Target, a PF04343 domain protein from Leptospira: MKIVTSYHHKTDKLLAAGYVVFNISRFSPRWIAKGKQIQFKILAPTKEMLNEGYDWKKFDSILENLNVMEIIDQLKTLSNNNPIALCCYEKDPVECHRSRVALWFIKSGFHVAEYREVDNK

Starting design, a 69-residue minibinder: SLAALREELEDLQAGLKHARRKLRQRLASARGAGSSEERIREIRDYYEGMIRRVQTYVREVKAEVRAAQ

Predicted starting complex, target first:
């Protein structure tokens, strides 16, 4: 299964490149048509974390309570086994929880990289 | 549904708090690292733009909630 991370601004480019796009943010980007993304709140920060603030240790604790193989199976089912992109709001991946999700998948043996348009030529 | 709209509103309001906190943190970090004025302006413009956009969404969803009641 091919997994990339990106941000919402790239949704149309990701769709054109053949990715199924998952929104892993708490709330939906209202400028993007509803059928273009699949919301997947399991991988989003909680409402409480957004209200009160959180560090990466606190976000990682959410991931540690999840079964990575069960999450991968859900993503495969929802994407119909197509390549997937996990998107959130931040342009810079190191400022976004998507990098923590990527590392979590990588530690379990999956290859995950930030989307680069050059890589799809 | 009214319930889905109310949940969206709560999520947007939490997102707004988060964006404001993130702006403060990103600017403080950039200034502490001696980032250029251009880089600081880029950070400010990005987060202030996001905050304005989310404020608009809050207003829109509030109107949708009122219309659904």
């Amino acid at each position: 299964m091919k997994i990339v991370t990106s941000y919402h601004h790239k949704t149309d480019k990701l769709l054109a490149a053949g990715y199924v796009v998952f929104n892993i943010s708490r709330f939906s980007p209202r400028w993007i048509a509803k059928g273009k993304q699949i919301q997947f709140k399991i991988l989003a920060p909680t409402k409480e974390m957004l209200n009160e603030g959180y560090d990466w240790k606190k976000f990682d604790s959410i991931l540690e309570n999840l079964n990575v193989m069960e999450i991968i199976d859900q993503l495969k089912t929802l994407s119909n086994n197509n390549p997937i992109a996990l998107c959130c709001y931040e342009k810079d991946p190191v400022e976004c929880h998507r990098s923590r999700v990527a590392l979590w998948f990588i530690k379990s043996g999956f290859h995950v990289a930030e989307y680069r348009e050059v890589d799809n030529k | 549904s009214l319930a889905a709209l109310r949940e969206e509103l709560e999520d947007l309001q939490a997102g707004l708090k988060h964006a404001r906190r993130k702006l403060r943190q990103r600017l403080a970090s950039a200034r502490g690292a001696g980032s250029s004025e251009e880089r600081i302006r880029e950070i400010r413009d990005y987060y202030e733009g996001m905050i304005r956009r989310v404020q608009t969404y809050v207003r829109e969803v509030k109107a949708e909630v009122r219309a659904a009641q």

The binder lays two helices across a site made largely of loops. There the target offers hydrophobic side chains (F27, W31, L50, Y54) among positive charges (R26, R30, K41, K47) and negative ones (E90, E95). Every structure and outcome here is computed, and none rests on measurement.

## Design 1

Problem: The starting design is the current lead. Its L12 rests on target F27, K17 lies against target N51, and E64 forms a salt bridge with target R30. What do L12→I, K17→H and E64→D do together?

Solution: The design comes out behind in the prediction. I12 still meets F27, but H17 and D64 hardly reach their partners, and binder E7 and E8 lose salt bridges. Shorter reach may be responsible, though no replacement is isolated.

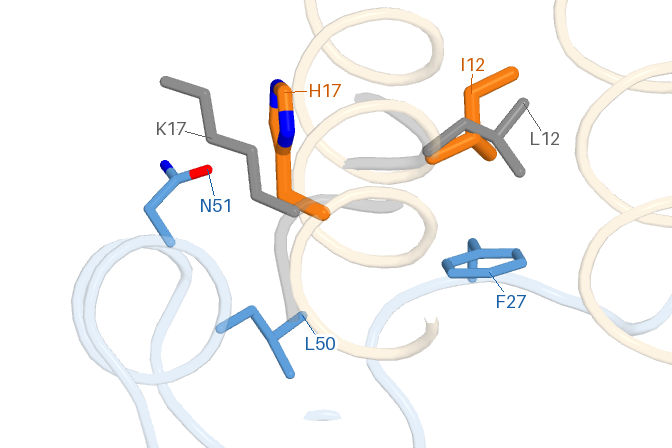
K17→H and L12→I near target F27, L50 and N51, with old side chains gray, new ones orange and target residues blue. These views use one predicted model apiece and draw its polar contacts as dashes; the text goes by what most predictions agree on, which may be fewer bonds.

## Design 2

Problem: Binder E10 pairs with target K47, L12 touches target F27, and A14 sits against target K47 and L50. How does E10→W with L12→P and A14→L fare?

Solution: It scores far below the current lead, and no reliable binding arrangement emerges. Proline may disrupt the first helix, although the lost charge and added bulk could also matter.

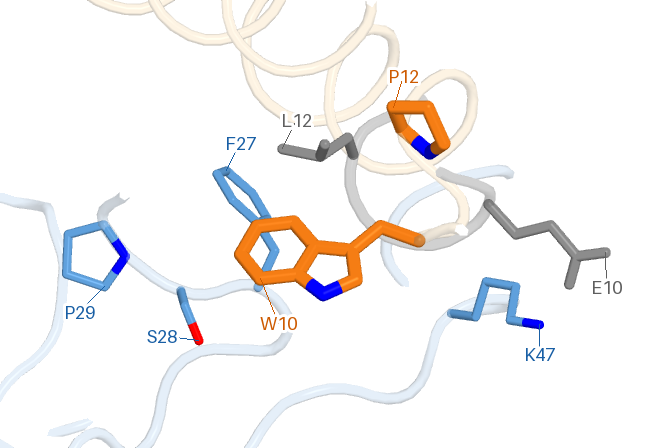
E10→W and L12→P overlaid on the lead's pose, near target F27 and K47.

## Design 3

Problem: Binder E8 and D11 form salt bridges with target R30 and K41, respectively, while R21 hydrogen-bonds to the target backbone at L50 and N51. What follows from E8→D, D11→L and R21→L?

Solution: The modelled interaction gets much weaker, leaving the binder's placement uncertain. A plausible reason is that leucine side chains can supply neither salt bridges nor hydrogen bonds.

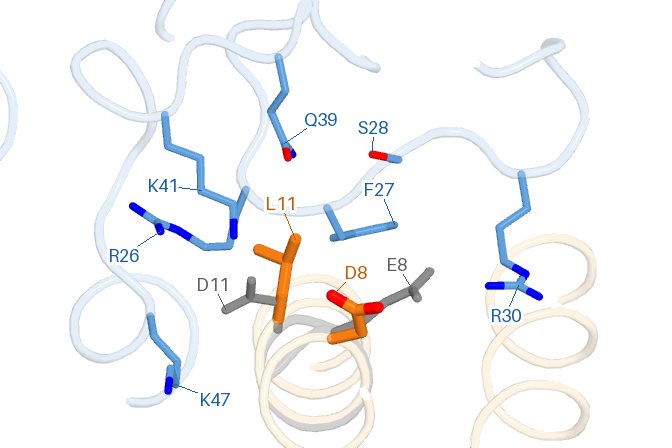
D11→L and E8→D overlaid on the lead's pose, near target R26, R30 and K41.

## Design 4

Problem: In the binder's second helix, Y46 hydrogen-bonds to the backbone of target Y89. What does Y46→R do?

Solution: Predicted affinity is about unchanged, and the replacement is not kept. R46 finds no lasting partner, and binder K22 and Y47 lose contacts with target E95 and E90. The tyrosine's bond seems dispensable.

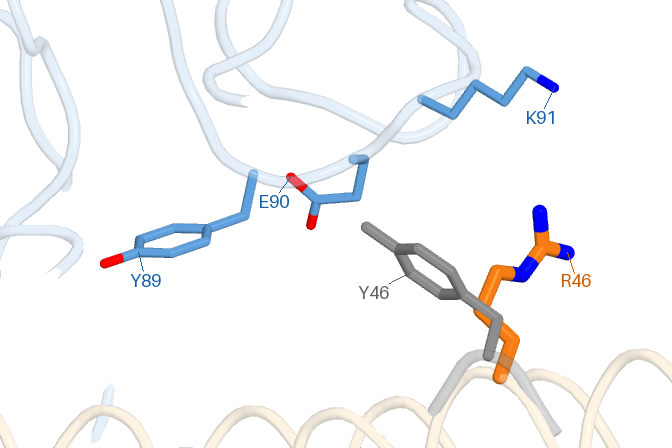
Y46→R beside target Y89, E90 and K91.

## Design 5

Problem: Binder E8 pairs with target R30, R21 bonds to the target backbone, and Y47 hydrogen-bonds to target E90. What about E8→W, R21→Y and Y47→A?

Solution: This is expected to be a far weaker binder, with no dependable model of the complex. Altering three separate polar contacts at once probably removes too much support.

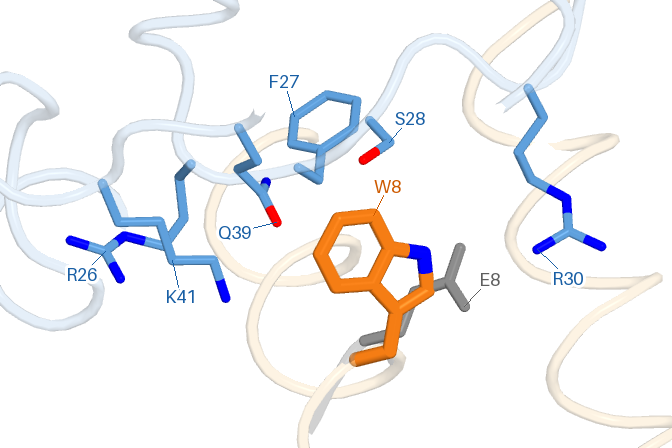
E8→W overlaid on the lead's pose, near target R26, F27 and R30.

## Design 6

Problem: Binder A14 lies against target K47 and L50. What is the effect of A14→K alone?

Solution: It is expected to reduce affinity sharply, and the binder cannot be placed with confidence. Lysine likely crowds a spot suited to a methyl group while bringing positive charge near K47.

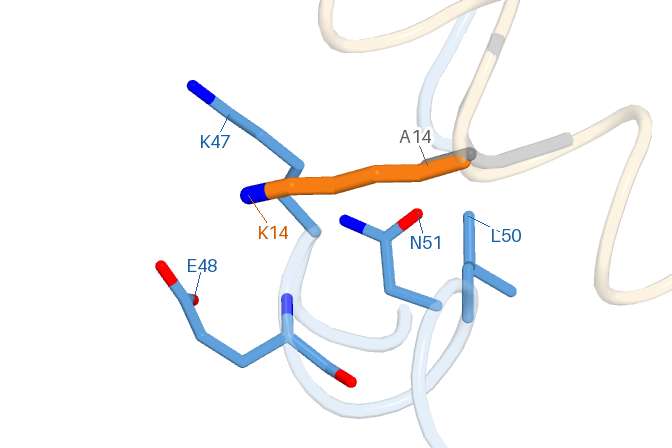
A14→K overlaid on the lead's pose, near target K47 and L50.

## Design 7

Problem: Binder K17 touches target N51, H18 rests on target L50 and Y54, and E64 pairs with target R30. Where do K17→E, H18→Q and E64→L leave the design?

Solution: It comes out far behind in the prediction, without a trustworthy pose. Losing the histidine ring, reversing a charge and removing a salt bridge could each contribute.

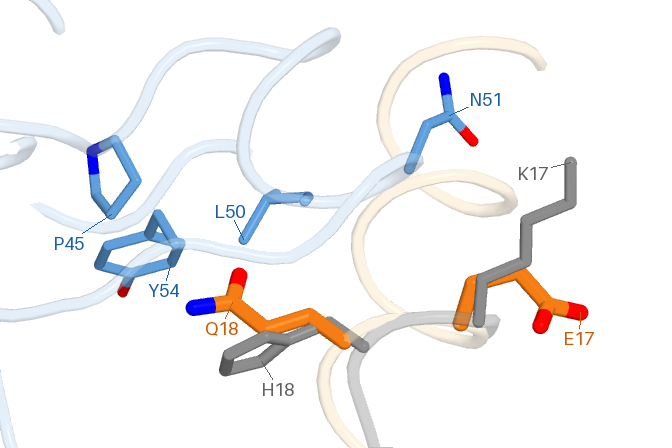
H18→Q and K17→E overlaid on the lead's pose, near target L50, N51 and Y54.

## Design 8

Problem: Binder L12 contacts the ring of target F27. What happens with L12→I by itself?

Solution: The design scores above the current lead and takes its place. I12 keeps the F27 contact, while binder Y57 gains contacts with target F27 and P29 and a hydrogen bond to the R30 backbone. Isoleucine branches closer to the backbone, which may seat the neighbouring helix better. Design 1's setback therefore probably involves its other replacements.

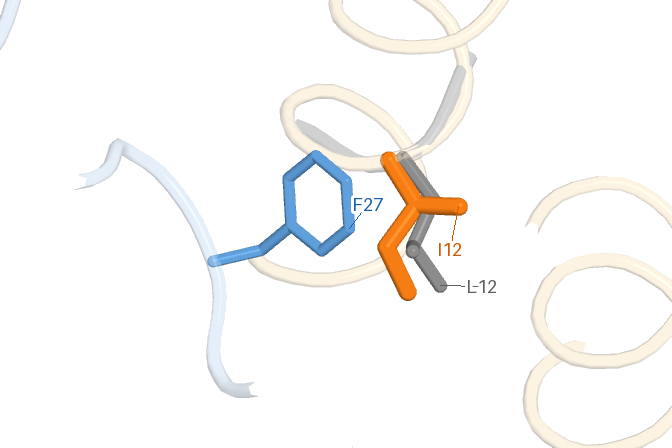
L12→I beside target F27.

## Design 9

Problem: Binder E10 lies along target K47 and forms a salt bridge with it. How does E10→Q compare with the current lead, now carrying I12?

Solution: The modelled interaction gets much weaker. Q10 still touches K47 and hydrogen-bonds to it, while other contacts come and go. Since glutamine nearly matches glutamate in size, the missing charge is the likely cause.

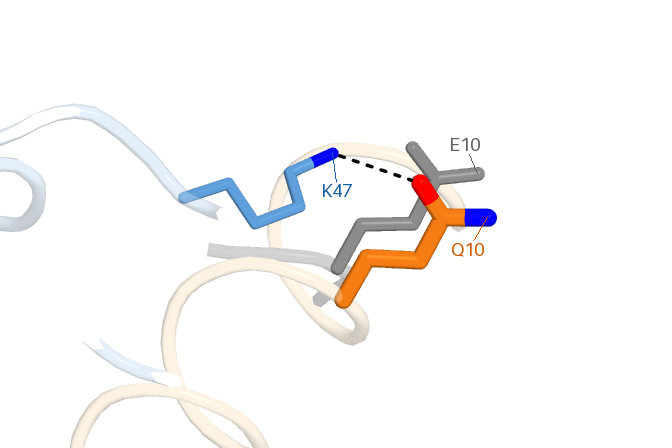
E10→Q beside target K47.

## Design 10

Problem: Binder Y46 now bonds to the target backbone at Y89 and K91, Y57 covers target F27, P29, R30 and W31, and V61 grazes R30. What comes of Y46→F, Y57→M and V61→A?

Solution: The combination is expected to enhance affinity and becomes the current lead. F46 lies against target E90 and K91, M57 covers the same patch as Y57, and A61 stays marginal. Binder D11, K17 and E60 also gain contacts. Better packing may outweigh the tyrosines' lost hydrogen bonds, but no single replacement can take the credit.

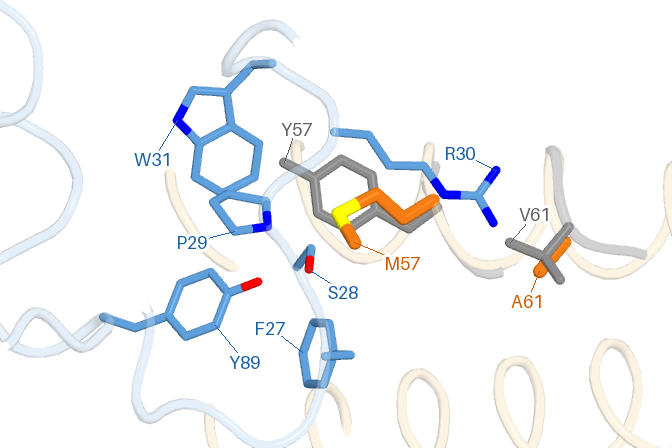
Y57→M and V61→A near target F27, P29, R30 and W31.

## Design 11

Problem: Binder K17 bonds to the backbone of target N51, M50 touches target Y89, and R53 leans on target W31. How do K17→Q, M50→Q and R53→I fare?

Solution: The design scores below the current lead. I53 retains W31, but both glutamines only brush their partners, and binder M57 loses W31. These thinner contacts plausibly explain the decline.

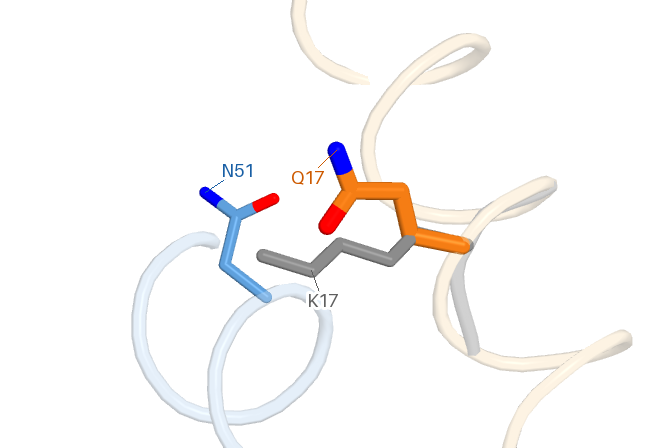
K17→Q beside target N51.

## Design 12

Problem: Binder E8 pairs with target R30, K22 pairs with target E95, and F46 rests on target E90 and K91. What do E8→D, K22→L and F46→R bring?

Solution: A weaker binder is expected. D8 keeps its salt bridge, L22 touches E95 without one, and R46 sits near the like-charged K91. Binder Y47 trades target E90 for E95. Arginine at 46 makes little difference in Design 4, so repulsion may be only part of the explanation.

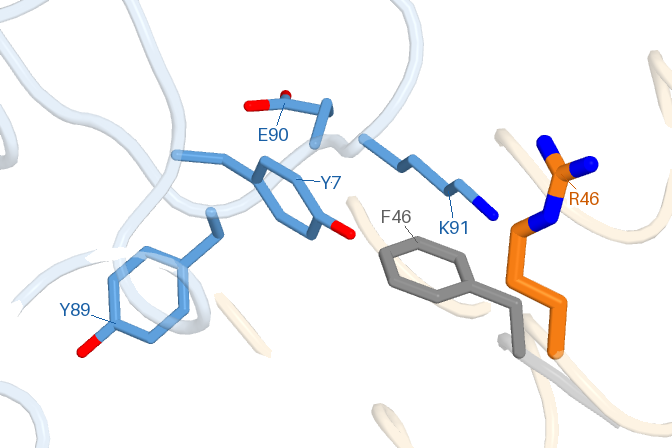
F46→R near target Y89, E90 and K91.

## Design 13

Problem: Binder E8 and E60 both pair with target R30, and M57 spans the target's F27–W31 loop. What results from E8→Y, M57→I and E60→Y?

Solution: The design falls far behind in the prediction, and its binding geometry is unresolved. Removing two acidic partners of R30 is a likely cause, though isoleucine may also fit the loop poorly.

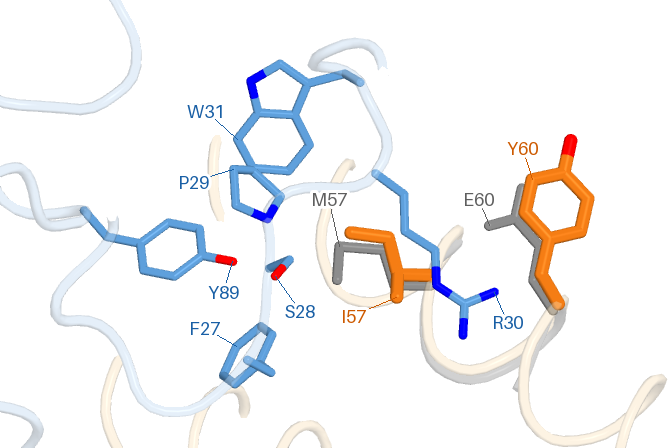
M57→I and E60→Y overlaid on the lead's pose, near target F27, R30 and W31.

## Design 14

Problem: Binder D11 forms salt bridges with target R26 and K41 and touches target F27. What does D11→E do?

Solution: It is expected to reduce affinity greatly, and no convincing complex is predicted. The charge is unchanged, so the extra methylene probably pushes the carboxylate out of a closely fitted position.

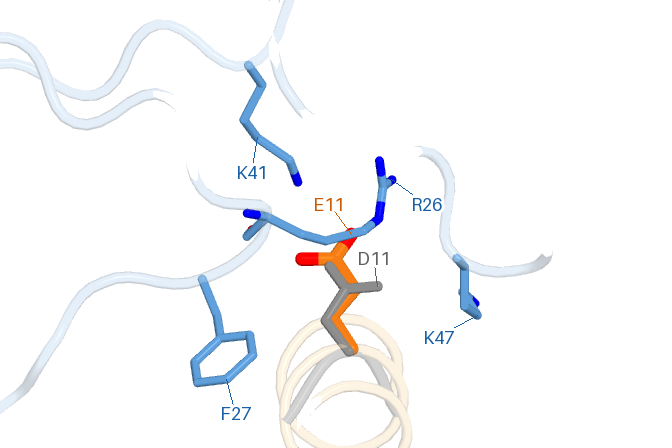
D11→E overlaid on the lead's pose, near target R26, F27 and K41.

## Design 15

Problem: Binder I12 meets target F27, F46 meets target E90 and K91, and Y47 hydrogen-bonds to E90. What about I12→D, F46→V and Y47→N?

Solution: This design scores far below the current lead, with no reliable placement. Aspartate probably suits the nonpolar F27 ring badly, and losing two aromatic side chains may add to the cost.

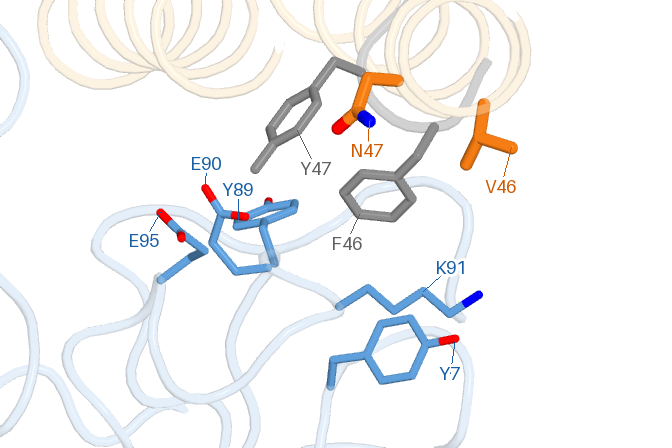
F46→V and Y47→N overlaid on the lead's pose, near target E90 and K91.

## Design 16

Problem: Binder R21 bonds to the target backbone at L50 and N51 and lies over target E52 and G53. How does R21→D fare?

Solution: The modelled interaction gets weaker. D21 scarcely reaches N51, and binder Y47 loses target E90, although binder H18 gains a bond to target Y54. Aspartate is short and cannot donate arginine's hydrogen bonds, which likely explains the loss.

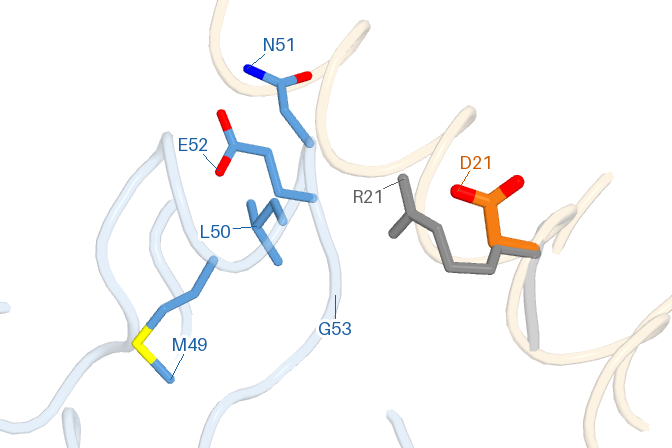
R21→D near target L50, N51, E52 and G53.

## Design 17

Problem: Binder F46 lies against target E90 and K91. What is the effect of F46→L?

Solution: The prediction is about level, so the current lead keeps F46. L46 touches only K91, and binder D11 loses contact with target F27. A ring appears unnecessary at position 46.

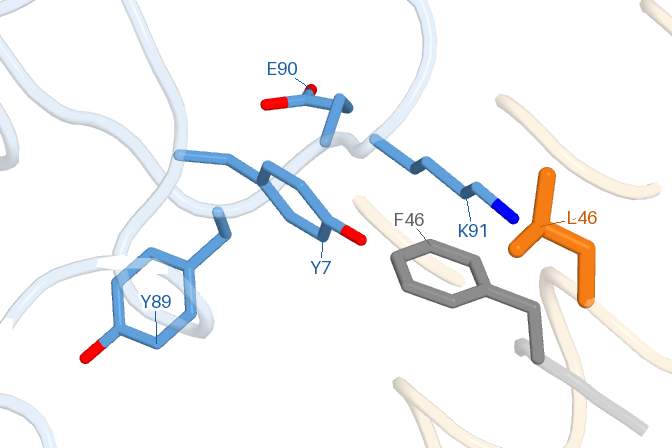
F46→L near target Y89, E90 and K91.

## What the predictions favor

The best design overall is Design 10: SLAALREELEDIQAGLKHARRKLRQRLASARGAGSSEERIREIRDFYEGMIRRVQTMVREAKAEVRAAQ

It carries L12→I, Y46→F, Y57→M and V61→A, and is expected to be a much stronger binder than the starting design.

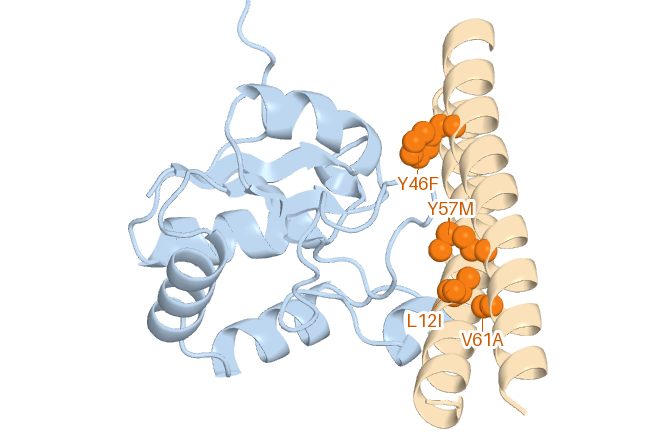
The final complex, with the target pale blue, the binder pale orange and side chains that differ from the start as orange spheres.

The clearest evidence concerns the binder's first helix. The predictions favor a negative charge at 10 for target K47, aspartate at 11 for target R26 and K41, and isoleucine at 12 against target F27. They also favor a small alanine at 14 beside target L50, and arginine at 21 to reach the target backbone.

Combined replacements give less certain support for binder M57 on the target's F27–W31 loop, acids at 8, 60 and 64 around target R30, and keeping binder K17, H18, K22, Y47 and M50. Position 46 appears tolerant.

The predictions argue against neutralizing binder position 10, lengthening 11, placing lysine at 14 or putting a short acid at 21, and probably against proline or aspartate at 12.